User: How can a small binder grip a surface that mixes exposed nonpolar side chains with charged ones? The target is a flavoprotein from Cryptosporangium.

Target sequence: MSDYLAVVACGSPLAARVHEFATAALDRGWQVRVVATREAMNWVDADAVERVTGVAPLVEQRRPGEPKRFPTPGRVIVCPATFNSINKLATGIMDNYAAGLVCEALSSGTPLTIVPLVSGALWGHPAWAAHLALLQKAGVTLVDVRSGRINDPAPCDDFSREFDPAWLFQ

Starting minibinder: SDAERNARYQRAILRLLRDLLRDAVERYDRDGGLSESAARHYARVARILIEEYDAYSHGQPSYLYFN

A model of the two together, with the target as the first chain:
């Protein structure tokens, strides 16, 4: 099993704290890479990520012929995960680097933790419950952004609520 | 109600702005200034939060932070 952990951030305000999640993983002995969607980069403190991990956030698809950027991770954490990103993962859409990395983890059964940060307004979408159930049945650990509760996530309209990075390593 | 929901979002935006400014001040003090990349980061996040705050003030909510 690889000793690399990929921390993946999607486009929501909690992504501004992704370097803290990277620090938590480093403190637990992982080698860490931060992967971010383009939307997450509106929030991510790229300087802090590079200072903490030694590598700038990885965002863009590799170009043809470009070597792998790091070994296949032995664990993946998606925090925060948006409505858009979760639905892409559940349907197998991998139109960006982050989604492709997580889709591979799903396919191979790599340990995967996802922290949804999704409003009540979107939580009622008719496909939403089925997508969460599909991911959970595939072995994904879902962590509730408000409470840290495992496999019982809830909608969250307060995107400024404190999140405890230790909840990622329960 | 819509008014209660909008007020809740605006309070969350203000807390995020406060936290951003606190982080920027602490970093400025620790490092003796802000690097170009750090300054760009704080400016980018602040602009998004201010724009979203203003949208709620005019009763025109948007997709604040989800996609």
């Amino acid at each position: 099993m690889s000793d690399y952990l990929a921390v993946v951030a999607c486009g929501s305000p909690l992504a501004a704290r992704v370097h803290e999640f990277a620090t938590a993983a480093l403190d637990r002995g992982w080698q860490v890479r931060v992967v971010a969607t383009r939307e997450a980069m509106n929030w991510v403190d790229a300087d802090a990520v590079e200072r903490v991990t030694g590598v700038a956030p990885l965002v863009e698809q590799r170009r043809p012929g470009e070597p792998k950027r790091f070994p296949t991770p032995g664990r993946v954490i998606v925090c925060p995960a948006t409505f858009n990103s979760i639905n892409k993962l559940a349907t197998g859409i991998m139109d960006n680097y982050a989604a492709g990395l997580v889709c591979e983890a799903l396919s191979s059964g790599t340990p995967l933790t996802i922290v949804p940060l999704v409003s009540g307004a979107l939580w009622g979408h008719p496909a939403w419950a089925a997508h969460l159930a599909l991911l959970q049945k595939a072995g994904v650990t879902l962590v509730d952004v408000r409470s840290g509760r495992i496999n019982d996530p809830a909608p969250c309209d307060d995107f400024s609520r404190e999140f405890d990075p230790a909840w990622l390593f329960q | 109600s819509d008014a209660e929901r909008n007020a809740r979002y605006q309070r969350a935006i203000l807390r995020l702005l406060r936290d951003l400014l606190r982080d920027a001040v602490e970093r400025y003090d620790r490092d003796g200034g802000l690097s170009e990349s750090a300054a760009r980061h704080y400016a980018r996040v602040a602009r998004i939060l201010i724009e979203e705050y203003d949208a709620y003030s005019h009763g025109q909510p948007s997709y604040l932070y989800f996609n």

Reply: It has to cover nonpolar surface without stranding charges away from water. Here the binder's first helix lies along target Pro13 and Asp157 through Phe159, its second meets target Asn42 through Asp45, and its tail reaches target Asn84. All structures and binding effects here are computed, not measured.

User: Say we engineer arginine 15 to alanine, arginine 22 to alanine and leucine 64 to isoleucine into the binder. Gain, loss, or no real change?

Reply: A predicted gain, making this mutant the working design. Position 15, in the first helix, trades a salt bridge with target Asp158 for contact with target Arg161. Binder Asp19 and Asp31 now pair with target Arg161 and Arg51, respectively, while positions 22 and 64 stay off the interface. Removing positive charge may let Arg161 approach, though no mutation is tested alone.

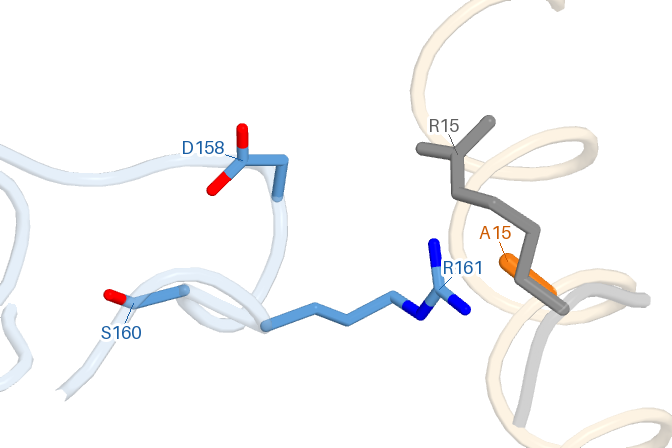
Arginine 15 to alanine near Asp158 and Arg161, with the old side chain gray, the new one orange and target residues blue. Throughout, dashed lines are the polar contacts of just the one model drawn; a bond that most other predictions lack is treated as absent in the text.

User: Is histidine 41 to glycine deleterious to binding?

Reply: Yes, severely so in the prediction, which finds no reliable binding arrangement. In the second helix, His41 hydrogen-bonds to the target's Val44 backbone and rests against Asp45. Glycine removes the ring and probably loosens the helix too.

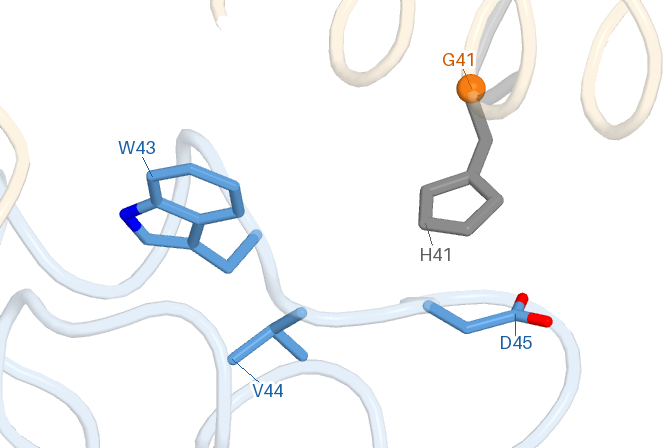
Histidine 41 to glycine beside target Trp43, Val44 and Asp45.

User: Quick sanity check on isoleucine 13 to valine, aspartate 19 to glutamate and alanine 38 to lysine: gain, loss, or wash?

Reply: A large predicted loss. Position 13 still grazes target Phe159, Glu19 keeps the bridge to target Arg161, and Lys38 adds one to target Asp45. Binder Asp31 loses target Arg51, but some like-charge encounters also vanish, so the contacts leave the size of the drop unexplained.

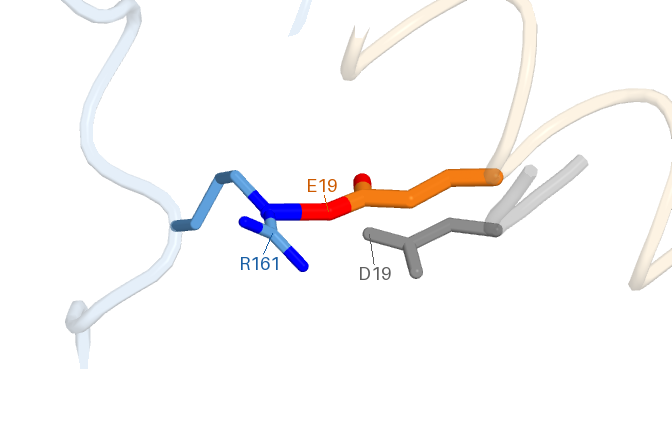
Aspartate 19 to glutamate beside target Arg161.

User: Will tyrosine 9 to histidine, isoleucine 13 to valine, alanine 15 to valine and arginine 27 to leucine let the binder engage more strongly?

Reply: No, much less strongly, by prediction. His9 keeps target Phe159 but loses Asp157, and Leu27 cannot replace the salt bridge to target Asp45. Both valines retain their positions' contacts, yet the binder shifts. The first helix may be losing support at both ends.

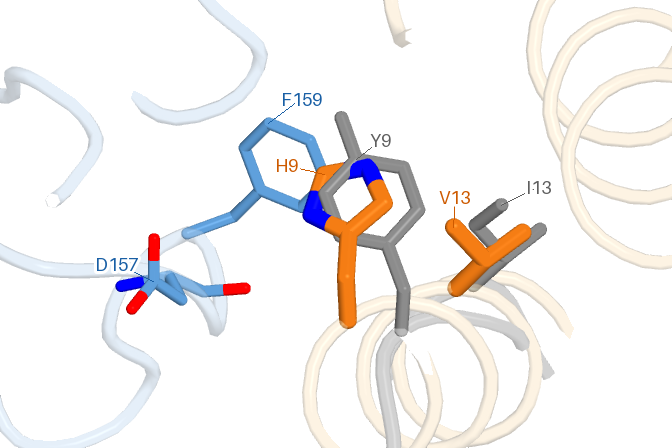
Tyrosine 9 to histidine and isoleucine 13 to valine near target Asp157 and Phe159.

User: Say we put in asparagine 67 to glutamine. Gain, loss, or no real change?

Reply: No real change is predicted, so the working design stays. This terminal residue keeps its backbone hydrogen bond to target Asn84, which needs no particular side chain. Its contact with target Leu122 and some neighboring tail contacts disappear at little apparent cost.

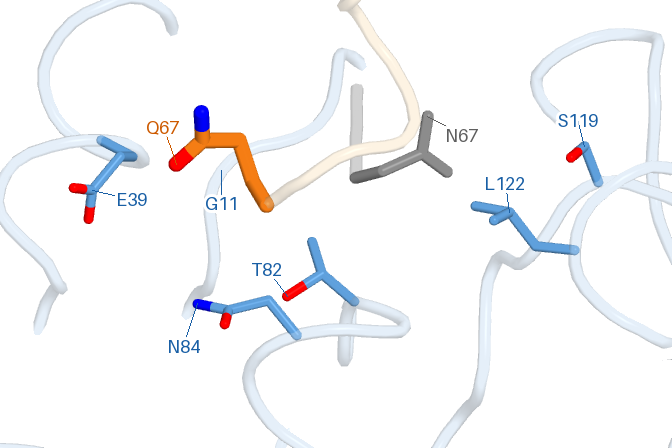
Asparagine 67 to glutamine near target Thr82, Asn84 and Leu122.

User: Is it deleterious to combine arginine 27 to histidine, serine 37 to asparagine, arginine 44 to glycine and asparagine 67 to serine?

Reply: Yes, it is predicted to hurt. The binder loses Arg27's bridge to target Asp45, Ser37's hydrogen bond to target Asp47, and Arg44's bonds to the target backbone at Met41 and Asn42. It shifts, and Ser67 settles by target Gly11, Glu39 and Thr82, apparently without making up the difference.

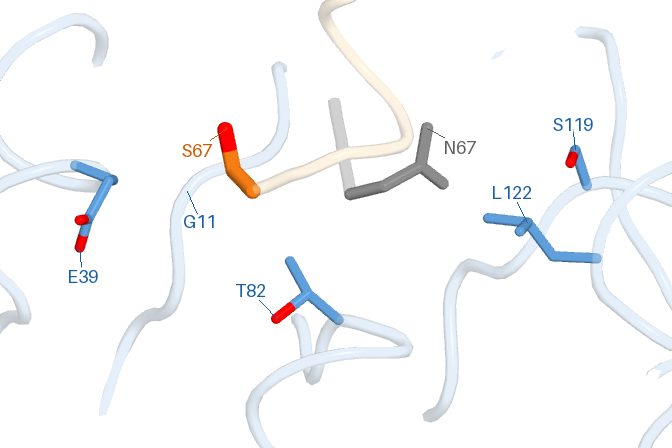
Asparagine 67 to serine near target Gly11, Glu39 and Thr82.

User: Gain, loss, or wash for arginine 8 to glutamine, arginine 27 to phenylalanine, aspartate 31 to asparagine and alanine 38 to valine?

Reply: A heavy predicted loss, with no trustworthy placement of the binder. Arg8 and Ala38 only brush the target, whereas Arg27 and Asp31 pair with target Asp45 and Arg51. Neutralizing that complementary pair plausibly contributes.

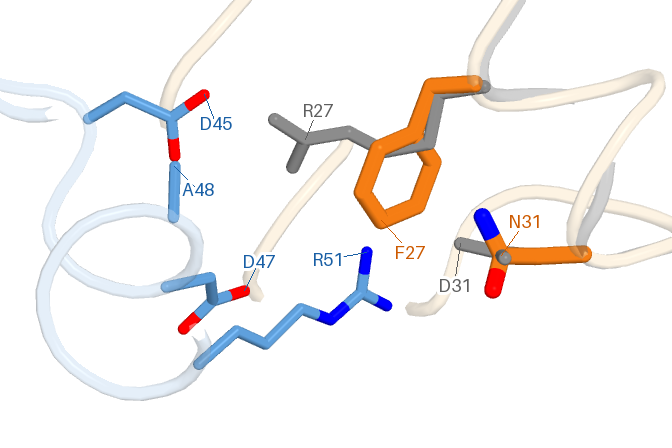
Arginine 27 to phenylalanine and aspartate 31 to asparagine near target Asp45 and Arg51, with the mutant laid onto the earlier pose.

User: Will aspartate 19 to asparagine, arginine 44 to glutamate and tyrosine 65 to aspartate strengthen engagement?

Reply: No, it is predicted to be far weaker, and the pose is uncertain. Asn19 lacks the charge to pair with target Arg161, Glu44 cannot donate arginine's hydrogen bonds to backbone carbonyls, and Asp65 removes a ring lying against target Asn42. Any of these could matter.

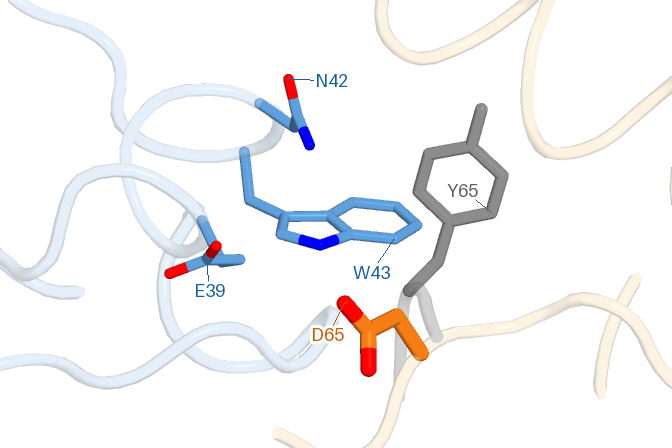
Tyrosine 65 to aspartate near target Glu39, Asn42 and Trp43.

User: Say we introduce alanine 12 to asparagine, aspartate 19 to glutamate, aspartate 31 to asparagine and glutamate 36 to proline. What happens?

Reply: A large computed loss. In the first helix, Asn12 bonds to the target's Asp157 backbone but gives up alanine's contact with Phe159. The salt bridges to target Arg161 and Arg51 both disappear. Position 36 stays clear of the target, though proline could alter the second helix.

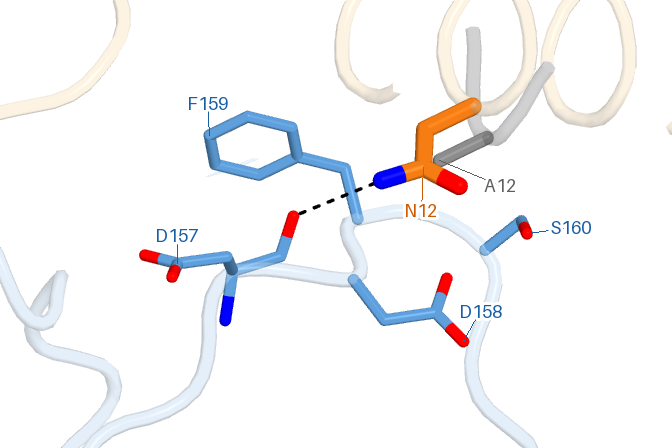
Alanine 12 to asparagine beside target Asp157, Asp158 and Phe159.

User: Is phenylalanine 66 to tyrosine deleterious?

Reply: No, it is predicted to be neutral, and is not kept. Phe66 nestles among target Pro13, Trp43 and Phe159, while Tyr66 merely skims Leu122. The tail rearranges, bringing binder Ile64 to target Pro13 and binder Tyr63 to target Asn42, which may compensate.

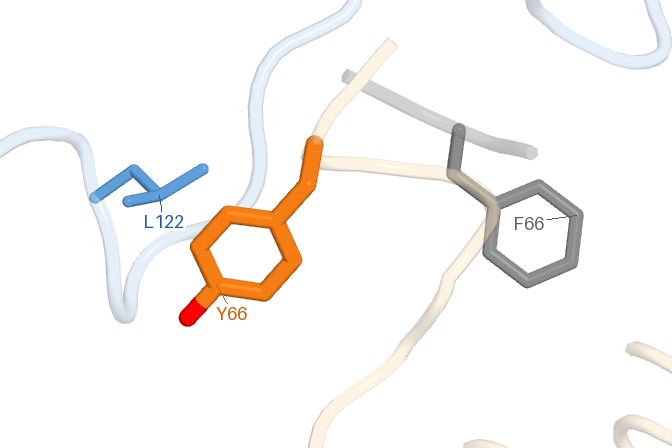
Phenylalanine 66 to tyrosine near target Leu122, with the old binder laid onto the new pose.

User: Quick check on alanine 15 to leucine, aspartate 31 to serine, alanine 38 to valine and arginine 44 to glutamate: gain, loss, or wash?

Reply: A steep predicted loss, without a dependable pose. Leu15 adds bulk beside target Arg161, Val38 adds it near target Asp47, and Ser31 drops the charge facing target Arg51. Glu44 again offers a carboxylate to backbone carbonyls, a likely mismatch, though not an isolated one.

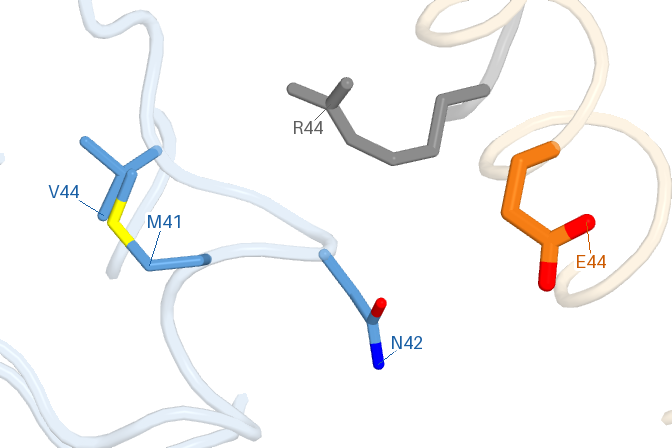
Arginine 44 to glutamate near target Met41, Asn42 and Val44.

User: Will serine 37 to threonine, arginine 44 to methionine, isoleucine 48 to valine and phenylalanine 66 to isoleucine tighten binding?

Reply: No, the prediction is much weaker binding. Thr37 loses the hydrogen bond to target Asp47. Met44 still touches target Asn42 but cannot bond to the backbone, Val48 keeps only target Trp43, and Ile66 leaves the nonpolar patch. Several modest losses probably add up.

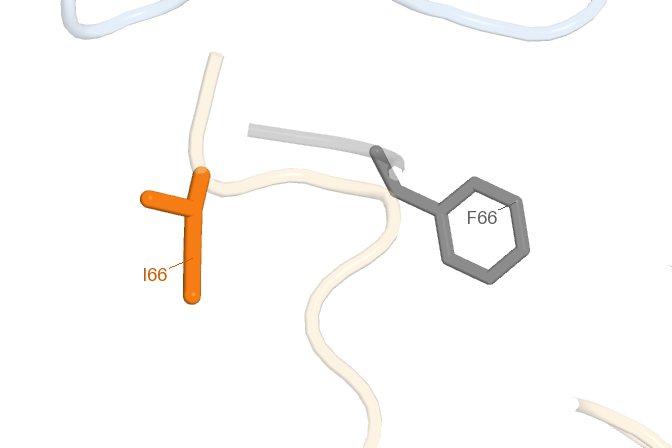
Phenylalanine 66 to isoleucine, with the old binder laid onto the new pose and no target residue close enough to draw.

User: Say we engineer in alanine 38 to tyrosine. Gain, loss, or no real change?

Reply: A predicted loss. The ring only grazes target Asp45 and Asp47, while binder Asp31 loses target Arg51 and binder Tyr65 leaves target Asn42. Extra bulk at this acidic edge seems to disturb other contacts for little return.

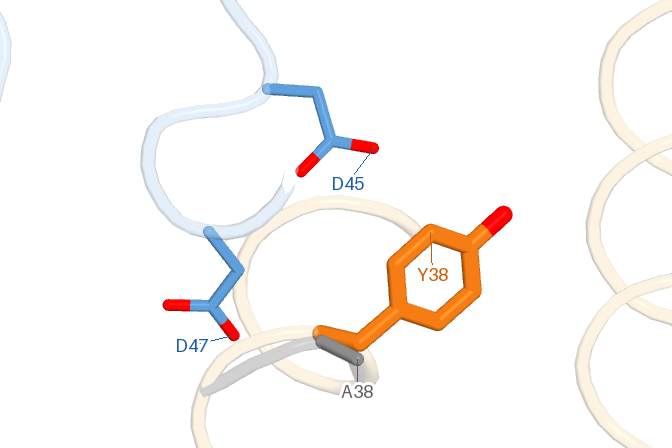
Alanine 38 to tyrosine beside target Asp45 and Asp47.

User: Is the set of alanine 12 to methionine, arginine 27 to tyrosine, isoleucine 48 to histidine and tyrosine 65 to valine deleterious?

Reply: Yes, strongly, in a prediction that yields no credible pose. His48 puts a polar ring where isoleucine covers target Trp43, Tyr27 forfeits the bridge to target Asp45, Met12 may crowd target Phe159, and Val65 shrinks the side chain at target Asn42. Their effects cannot be separated.

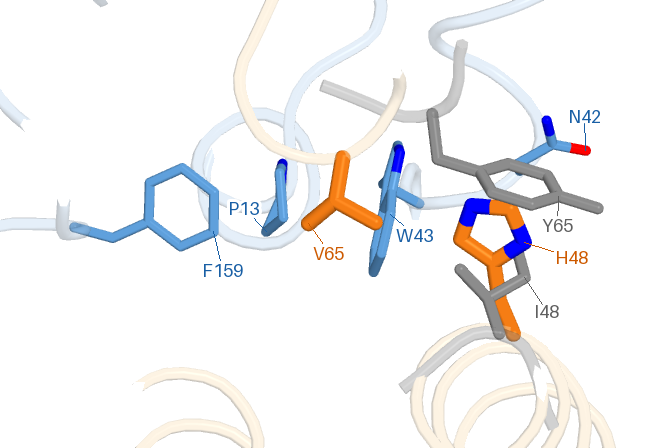
Tyrosine 65 to valine and isoleucine 48 to histidine near target Asn42, Trp43 and Phe159.

User: Gain, loss, or wash for alanine 12 to asparagine, alanine 15 to glycine and leucine 49 to alanine?

Reply: A large predicted loss. Asn12 and Gly15 form hydrogen bonds to target Asp158 and Arg161, but position 12 loses target Phe159 and Ala49 no longer reaches target Trp43. Exposed hydrogen bonds compete with water and may repay little of that lost nonpolar contact.

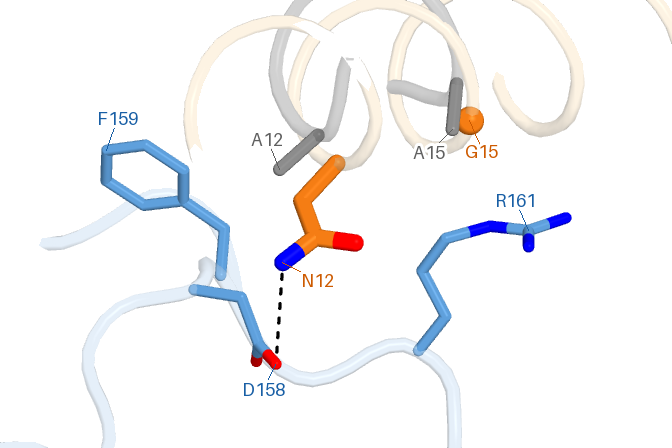
Alanine 12 to asparagine and alanine 15 to glycine near target Asp158, Phe159 and Arg161.

User: Will leucine 16 to valine let the binder engage more strongly?

Reply: No, less strongly, according to the prediction. From the first helix, Leu16 spans target Pro13, Phe159 and Arg161, whereas valine reaches only Phe159. The longer side chain appears to fill this space better.

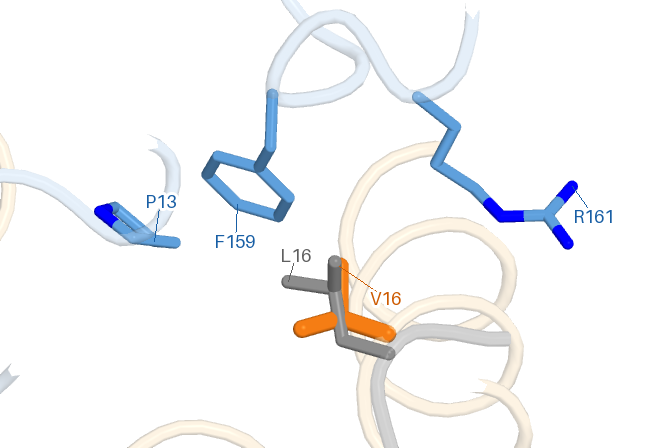
Leucine 16 to valine among target Pro13, Phe159 and Arg161.

User: Say we change tyrosine 56 to leucine. Gain, loss, or no real change?

Reply: A predicted gain, and this becomes the working design. Neither side chain at this second-helix position holds the target, so the effect looks indirect. The tail moves: binder Ile64 now meets target Trp43 and Phe159, and binder Tyr65 leaves target Asn42 and Trp43 for Ser119. Leucine may favor a tail arrangement that covers the aromatic patch better.

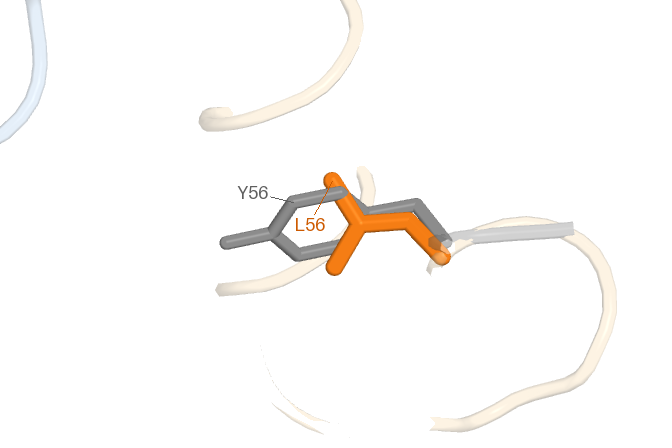
Tyrosine 56 to leucine, with no target residue close enough to draw.

User: Is it deleterious to combine isoleucine 13 to tyrosine, serine 37 to arginine and histidine 41 to tyrosine?

Reply: Yes, the predicted penalty is large. Tyr13 leans on target Phe159, Arg37 pairs with target Asp47, and Tyr41 covers target Val44 and Asp45 while bonding to the Trp43 backbone. Binder Asp31 loses target Arg51, but these otherwise attractive contacts do not explain the drop.

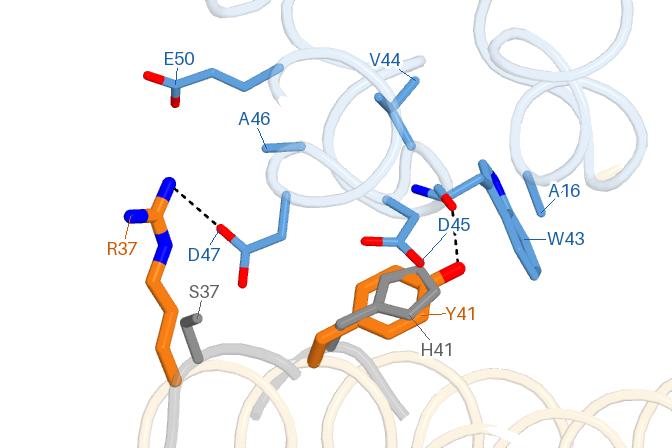
Histidine 41 to tyrosine and serine 37 to arginine near target Trp43, Val44, Asp45 and Asp47.

User: Quick sanity check on alanine 12 to valine, histidine 41 to phenylalanine, serine 57 to alanine and tyrosine 63 to glutamate: gain, loss, or wash?

Reply: A predicted gain, and the mutations are kept. Val12 offers more nonpolar surface to target Asp158 and Phe159, while Phe41 gives up histidine's hydrogen bond and lies against target Val44 and Asp45. Positions 57 and 63 stay off the target. Binder Arg8 and Asp31 lose their salt bridges, so closer packing may outweigh them, though no single mutation can take credit.

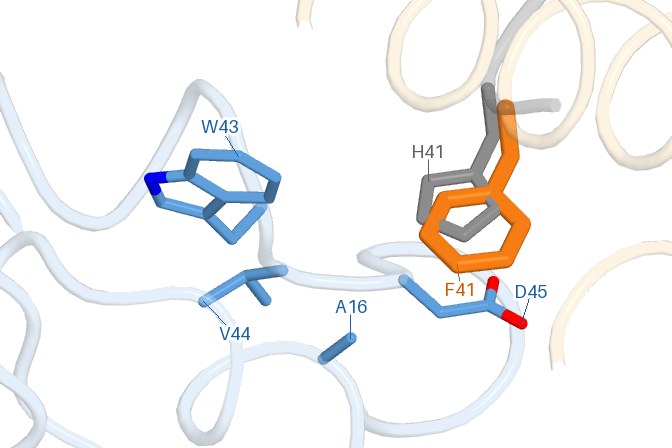
Histidine 41 to phenylalanine near target Ala16, Trp43, Val44 and Asp45.

User: Which design comes out best overall?

Reply: That last mutant, which has a confidently modelled interface and far better predicted binding than the start. It carries Val12, Ala15, Ala22, Phe41, Leu56, Ala57, Glu63 and Ile64.

Final sequence: SDAERNARYQRVILALLRDLLADAVERYDRDGGLSESAARFYARVARILIEEYDALAHGQPSEIYFN

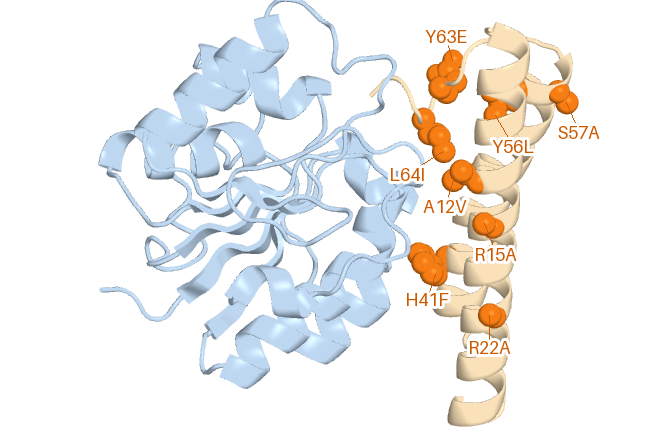
The final complex, with the target pale blue, the binder pale orange and side chains that differ from the start as orange spheres.

User: So what does this target want from a binder?

Reply: The predictions favor nonpolar cover over target Pro13, Trp43 and Phe159. Binder Val12 and Leu16 serve Phe159, with Leu16 also reaching Pro13. Binder Val45, Ile48 and Leu49 cover Trp43, and Ile64 spans both aromatics. They also favor a ring at binder position 41 and a small residue at 15.

Around that core, the favored design keeps binder Asp19 opposite target Arg161, binder Arg27 opposite target Asp45, and binder Arg44 donating hydrogen bonds to the target backbone, although these are only ever changed alongside other mutations. The tail tolerates some conservative substitutions and appears to respond to position 56.

The clearest things to avoid are glycine at binder position 41, valine in place of Leu16 and tyrosine at 38. Combinations that trade nonpolar contact for polar groups also fare poorly, and an added salt bridge is no assurance of better predicted binding.